Side-chain replacements in a minibinder against anaerobic nitrite reductase Hb2

The starting design is a 63-residue minibinder that lays its first helix against a largely helical site on anaerobic nitrite reductase Hb2 from Phaseoleae. All structures and binding effects described here are computed, not measured.

Target sequence: MTTTLERGFSEEQEALVVKSWNVMKKNSGELGLKFFLKIFEIAPSAQKLFSFLRDSTVPLEQNPKLKPHAVSVFVMTCDSAVQLRKAGKVTVRESNLKKLGATHFRTGVANEHFEVTKFALLETIKEAVPEMWSPAMKNAWGEAYDQLVDAIKSEMKPPSS

Starting binder sequence: NSSEESSAKGIRKSLLALYFFNFMQQLESKGFSKEEIKSKLREEGKYFDEPELAEQIISILDN

Along the binder's first helix, Ala8 rests against target Ser45 and Ala46, Lys9 against Leu49, and Arg12 against Leu49 and Phe50. Binder Ile11, Ser14, Leu15 and Leu18 meet a mostly nonpolar surface, while Tyr19 and Asn22 reach target Met76, with Asn22 also hydrogen-bonding to target Ser80. Each variant is made from, and compared with, the best design so far, called the baseline.

The first replacement, L18F, changes a leucine that contacts target Leu148. Following this replacement, the binder is predicted to bind less tightly. It cannot be placed reliably on the target, possibly because a rigid aromatic ring does not fit the space that leucine occupies.

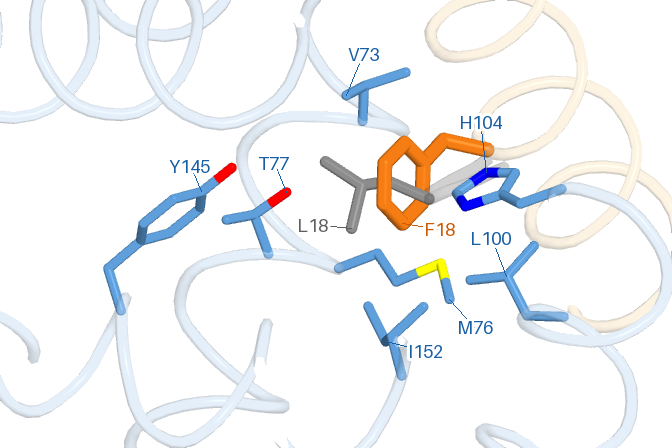
L18F, with the old side chain in gray, the new one in orange, and target residues including Val73, Met76 and Tyr145 in blue. Throughout, dashed lines are the polar contacts of just the one model drawn; some don't hold up in repeat predictions, and the text doesn't count them.

G10K replaces a first-helix glycine that only grazes target Val109 and His113. When it comes to this variant, predicted binding gets worse. No well-defined complex emerges, and a long, charged side chain may be hard to accommodate so near the target.

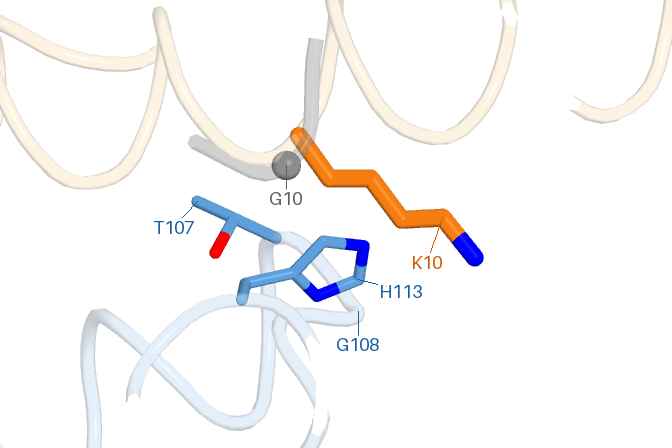
G10K beside target Thr107, Gly108 and His113.

F23L alters a first-helix phenylalanine with no consistent target contact. If it is introduced, binding is expected to stay about the same, so the baseline is kept. Leucine makes no lasting contact either, which probably explains the tolerance.

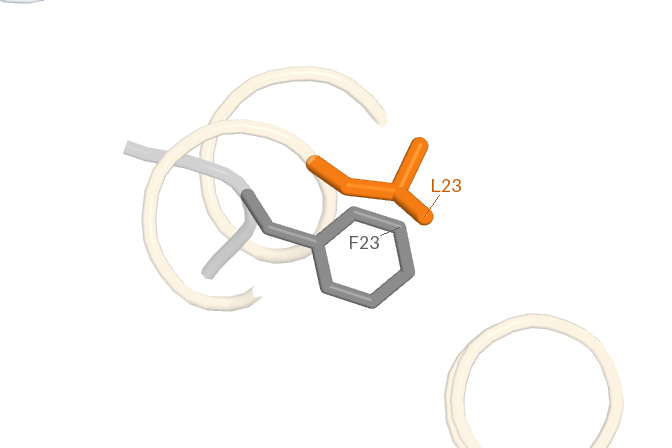
F23L, with no target residue close enough to be drawn.

A8V enlarges the alanine lying against target Ser45 and Ala46. The model indicates that it weakens the interface. The binder's position becomes uncertain, suggesting that there is too little room here for a branched side chain.

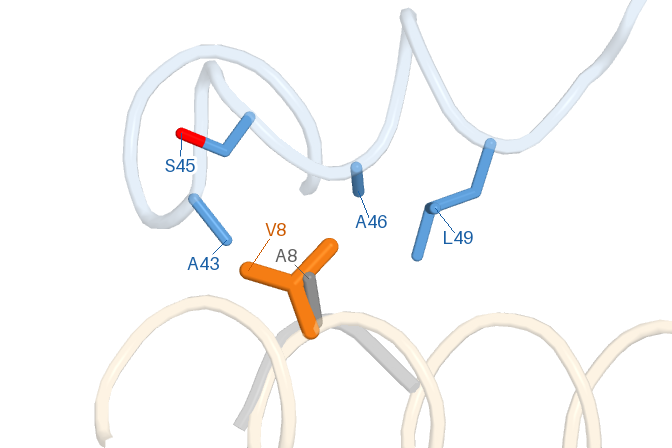
A8V beside target Ala43, Ser45, Ala46 and Leu49.

I57V shortens a third-helix isoleucine that does not regularly meet the target. Its predicted consequence is that binding holds, and the replacement is not retained. Valine brushes target Thr103, apparently too lightly to matter.

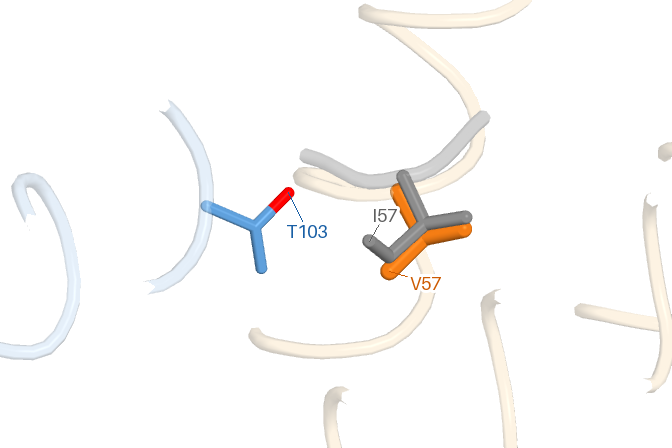
I57V near target Thr103, with the old binder laid onto the new pose.

Q25S replaces a first-helix glutamine in marginal contact with target Ser80. Following this replacement, the binder is predicted to bind as tightly as the baseline, which stands. Serine has no persistent partner, so the glutamine's contact probably contributes little.

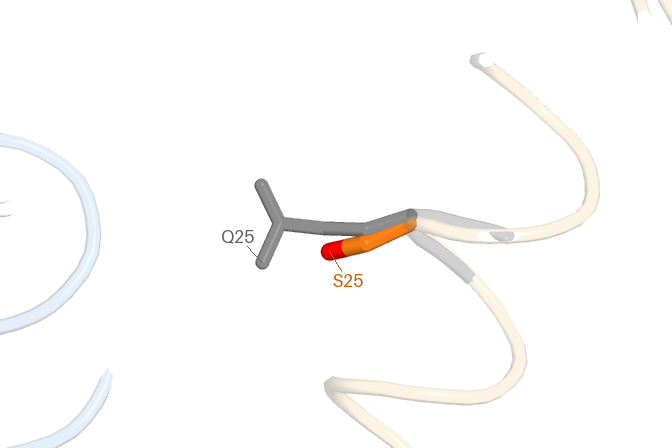
Q25S, with the old binder laid onto the new pose and no target residue close enough to be drawn.

R12E reverses the charge of an arginine that lies against target Leu49 and Phe50 and hydrogen-bonds to the Leu49 backbone. With this replacement, modelled binding gets worse, and no dependable arrangement is found. A plausible reason is that charged glutamate cannot donate a hydrogen bond to a backbone carbonyl and is poorly suited to nonpolar neighbours.

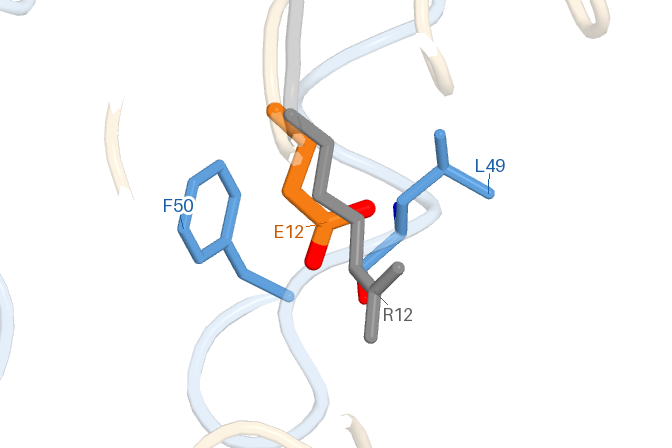
R12E beside target Leu49 and Phe50.

L53V trims a third-helix leucine that just reaches target Thr107. If it is introduced, predicted binding stays about the same, and the baseline is unchanged. Valine skims target Thr103 and Thr107, while binder Leu18 gains contact with target Leu100 and binder Tyr47 with target Lys65. These added contacts bring no evident benefit.

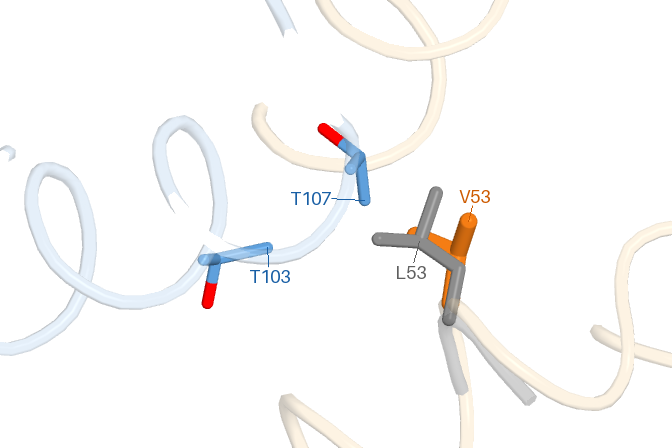
L53V near target Thr103 and Thr107, with the old binder laid onto the new pose.

F21P replaces a first-helix phenylalanine that lacks a stable target contact. According to the model, it weakens the interface, leaving the binding geometry unresolved. Proline has no backbone amide hydrogen and probably distorts the helix that carries the contacts.

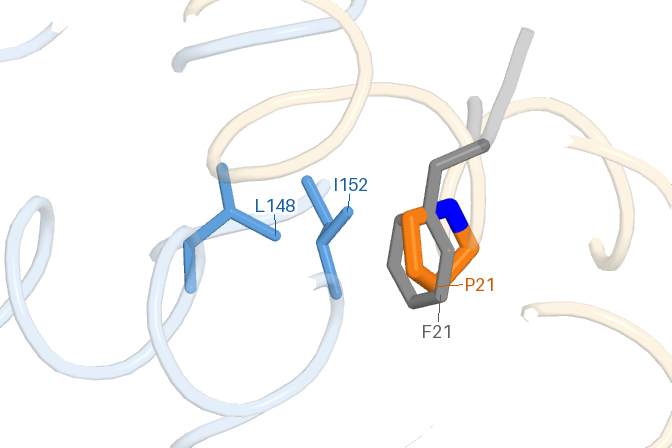
F21P near target Leu148 and Ile152, with the variant laid onto the earlier design's pose.

A8R returns to the alanine against target Ser45 and Ala46. Its computed consequence is that binding worsens. As with valine, the binder has no clear placement, which points to limited space rather than to branching alone.

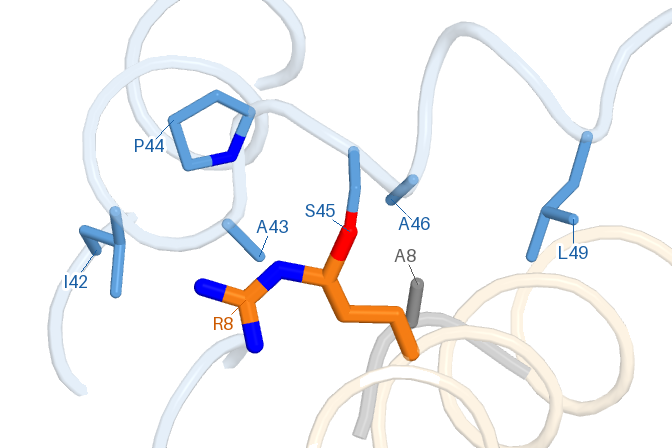
A8R beside target residues including Pro44, Ser45, Ala46 and Leu49.

E4N removes a negative charge early in the first helix, where glutamate lightly contacts target Ser45. Following this replacement, the binder is expected to bind about as tightly as the baseline, and Glu4 stays. Asparagine keeps the same glancing contact, suggesting that the charge matters little in this arrangement.

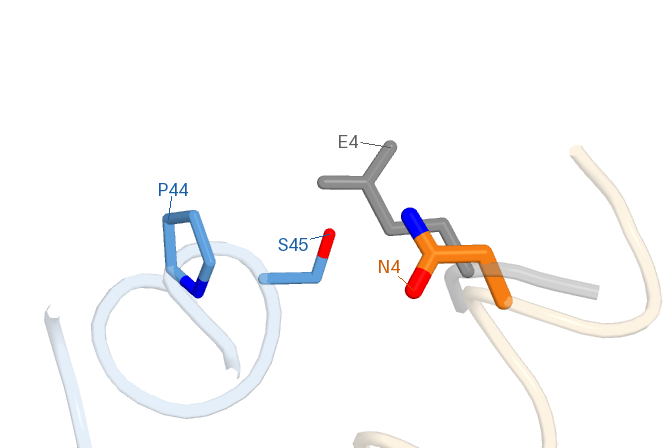
E4N beside target Pro44 and Ser45.

F21S puts a small polar residue in place of binder Phe21, which has no regular partner on the target. When it comes to this variant, predicted binding gets better, and it becomes the baseline. Serine hydrogen-bonds to target Thr103. Binder Met24 now contacts target Lys99, binder Glu28 forms a salt bridge with that lysine, and binder Tyr47 meets target Lys65. Exchanging the ring for a hydroxyl may let the surfaces settle together without the helix distortion expected of proline.

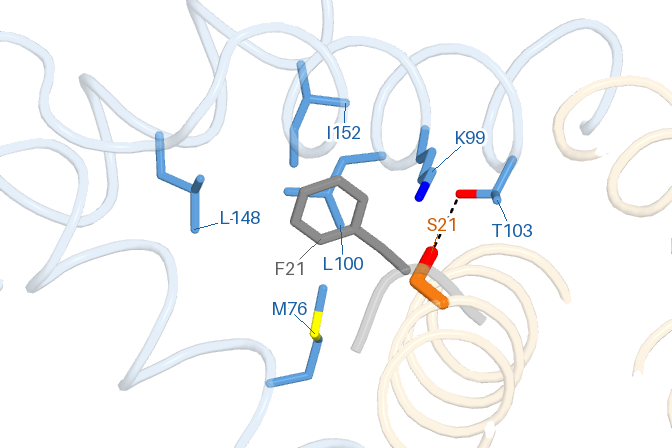
F21S among target residues including Lys99, Leu100, Thr103 and Ile152.

Y19N replaces a first-helix tyrosine that, in this baseline, rests against target His69 and Ser72. If it is introduced, binding is predicted to weaken greatly. No trustworthy bound structure results, probably because a short amide cannot cover the surface that the aromatic ring does.

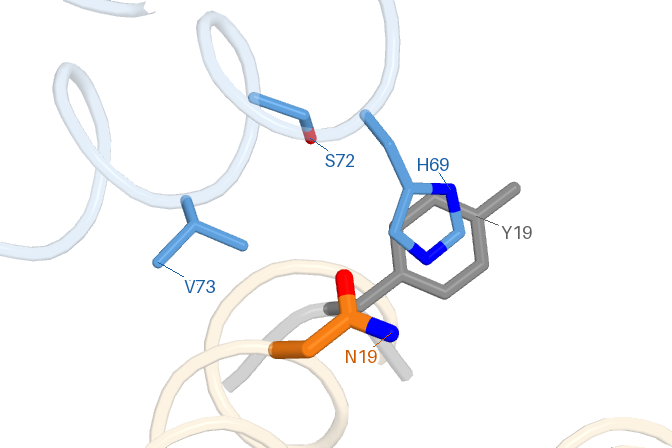
Y19N beside target His69, Ser72 and Val73.

A17G removes a first-helix methyl group that sits against target Thr103 and His104. The model indicates that it weakens the interface. Glycine keeps only a faint contact with Thr103, and hydrogen bonds from binder Glu4 to target Ser45 and from binder Tyr47 to target Lys65 disappear. Both lost packing and a more flexible helix may contribute.

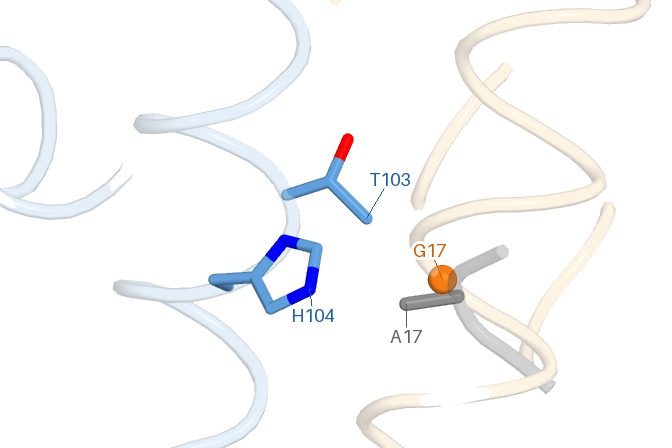
A17G beside target Thr103 and His104.

L15M changes the first-helix leucine nestled among target Phe36, Ile39 and Phe50. Its predicted consequence is that binding worsens, with no convincing placement of the binder. Methionine is also nonpolar, so this patch may depend on leucine's compact, branched shape.

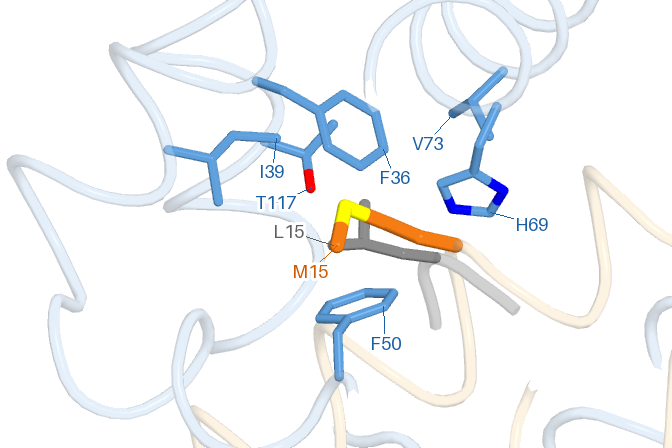
L15M among target residues including Phe36, Ile39, Phe50 and Thr117.

R12H revisits the arginine that contacts target Leu49 and Phe50 and hydrogen-bonds to the Leu49 backbone. Following this replacement, the binder is predicted to bind more tightly, and R12H joins F21S in the baseline. Histidine makes the same contacts, so they do not explain the gain. Its less flexible, mostly neutral side chain may supply the hydrogen bond at a lower cost beside nonpolar residues.

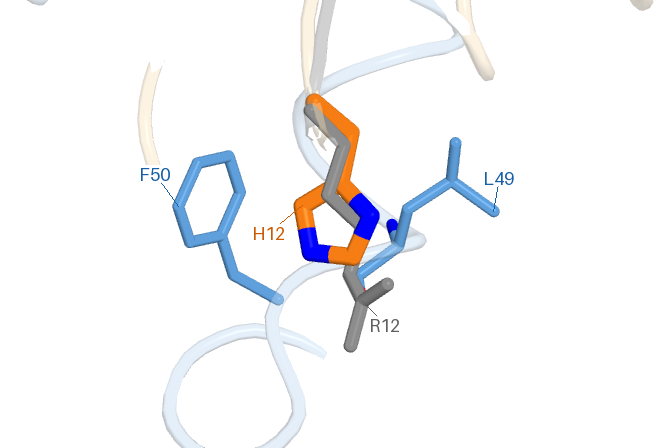
R12H beside target Leu49 and Phe50.

Q26F replaces a glutamine late in the first helix that has no sustained target contact. With this replacement, modelled binding gets much better, and the variant becomes the baseline. Phenylalanine lies against target Met76, and the binder shifts. Binder Glu4 gains packing and a hydrogen bond with target Ser45, the bond going to its backbone, and binder Lys13 reaches target Val109. Binder Leu18, Tyr19 and Met24 lose contact with target Val73, His69 and Lys99, respectively. Aromatic rings pair well with methionine, although the repositioning may also account for part of the gain.

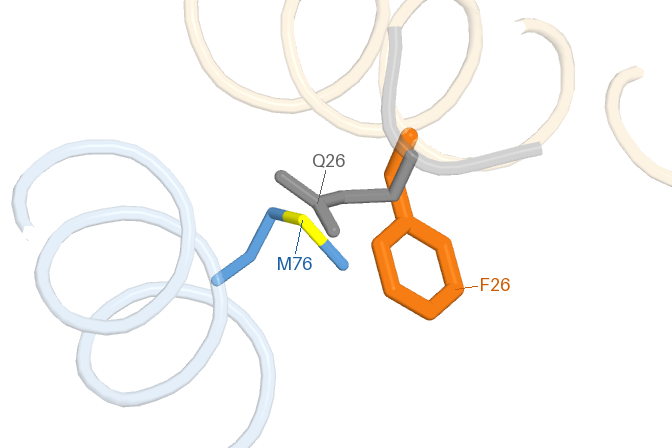
Q26F beside target Met76, with the old binder laid onto the new pose.

I60L alters a third-helix isoleucine that contacts target Asn96 and Leu97 and hydrogen-bonds through its own backbone to Asn96. If it is introduced, binding is expected to weaken sharply. Leucine touches target Asn96, Lys99 and Leu100 but loses the hydrogen bond and the Leu97 contact, and binder Lys13 parts from target Val109. Moving the side-chain branch point may change how this helix seats.

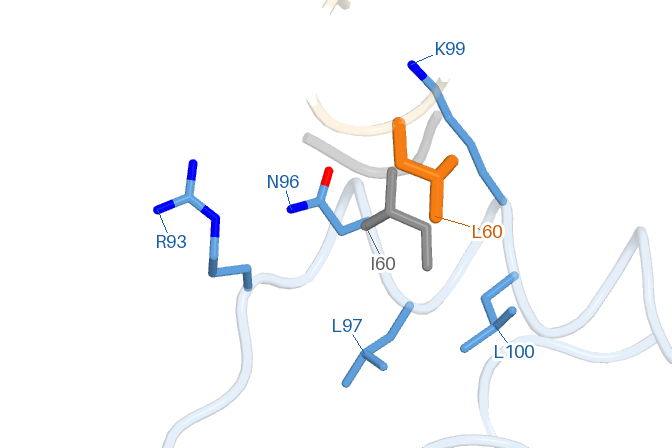
I60L among target Arg93, Asn96, Leu97, Lys99 and Leu100.

The best design overall carries F21S, R12H and Q26F. It is predicted to bind far better than the starting design, and its interface is modelled with confidence.

Final binder sequence: NSSEESSAKGIHKSLLALYFSNFMQFLESKGFSKEEIKSKLREEGKYFDEPELAEQIISILDN

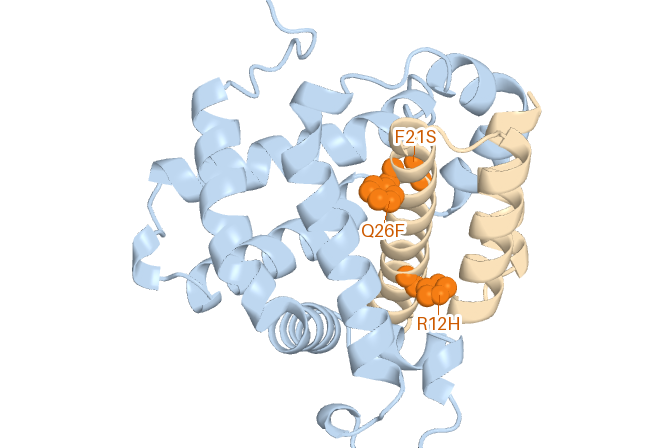
The whole final complex, with the target in pale blue, the binder in pale orange and the side chains that differ from the start as orange spheres.

Against this target, the predictions favor an intact first helix presenting closely fitted nonpolar side chains. In the final complex, binder Leu15 sits among target Phe35, Phe36, Ile39, Phe50, Val73 and Thr117, and binder Leu18 meets target Tyr145 and Val149. Aromatic rings at binder positions 19 and 26 both engage target Met76. Binder position 12 favors a hydrogen-bond donor for the target Leu49 backbone, with histidine preferred to arginine. Small residues suit the remaining tested positions in this stretch: alanine at 8 and 17, glycine at 10, and serine at 21, which ends up against target Ile152 rather than Thr103. Beyond this helix, isoleucine is favored at binder position 60. Binder Tyr47 and Phe48 also contact target His69, and binder Asp49 forms a salt bridge with target Arg54, although these positions are untested.

The predictions disfavor added bulk at binder positions 8, 10 and 18, negative charge at 12, glycine at 17, a short polar residue at 19 and proline at 21. Even conservative replacements at 15 and 60 are unfavorable, whereas those tried at 4, 23, 25, 53 and 57 make little predicted difference to the starting design.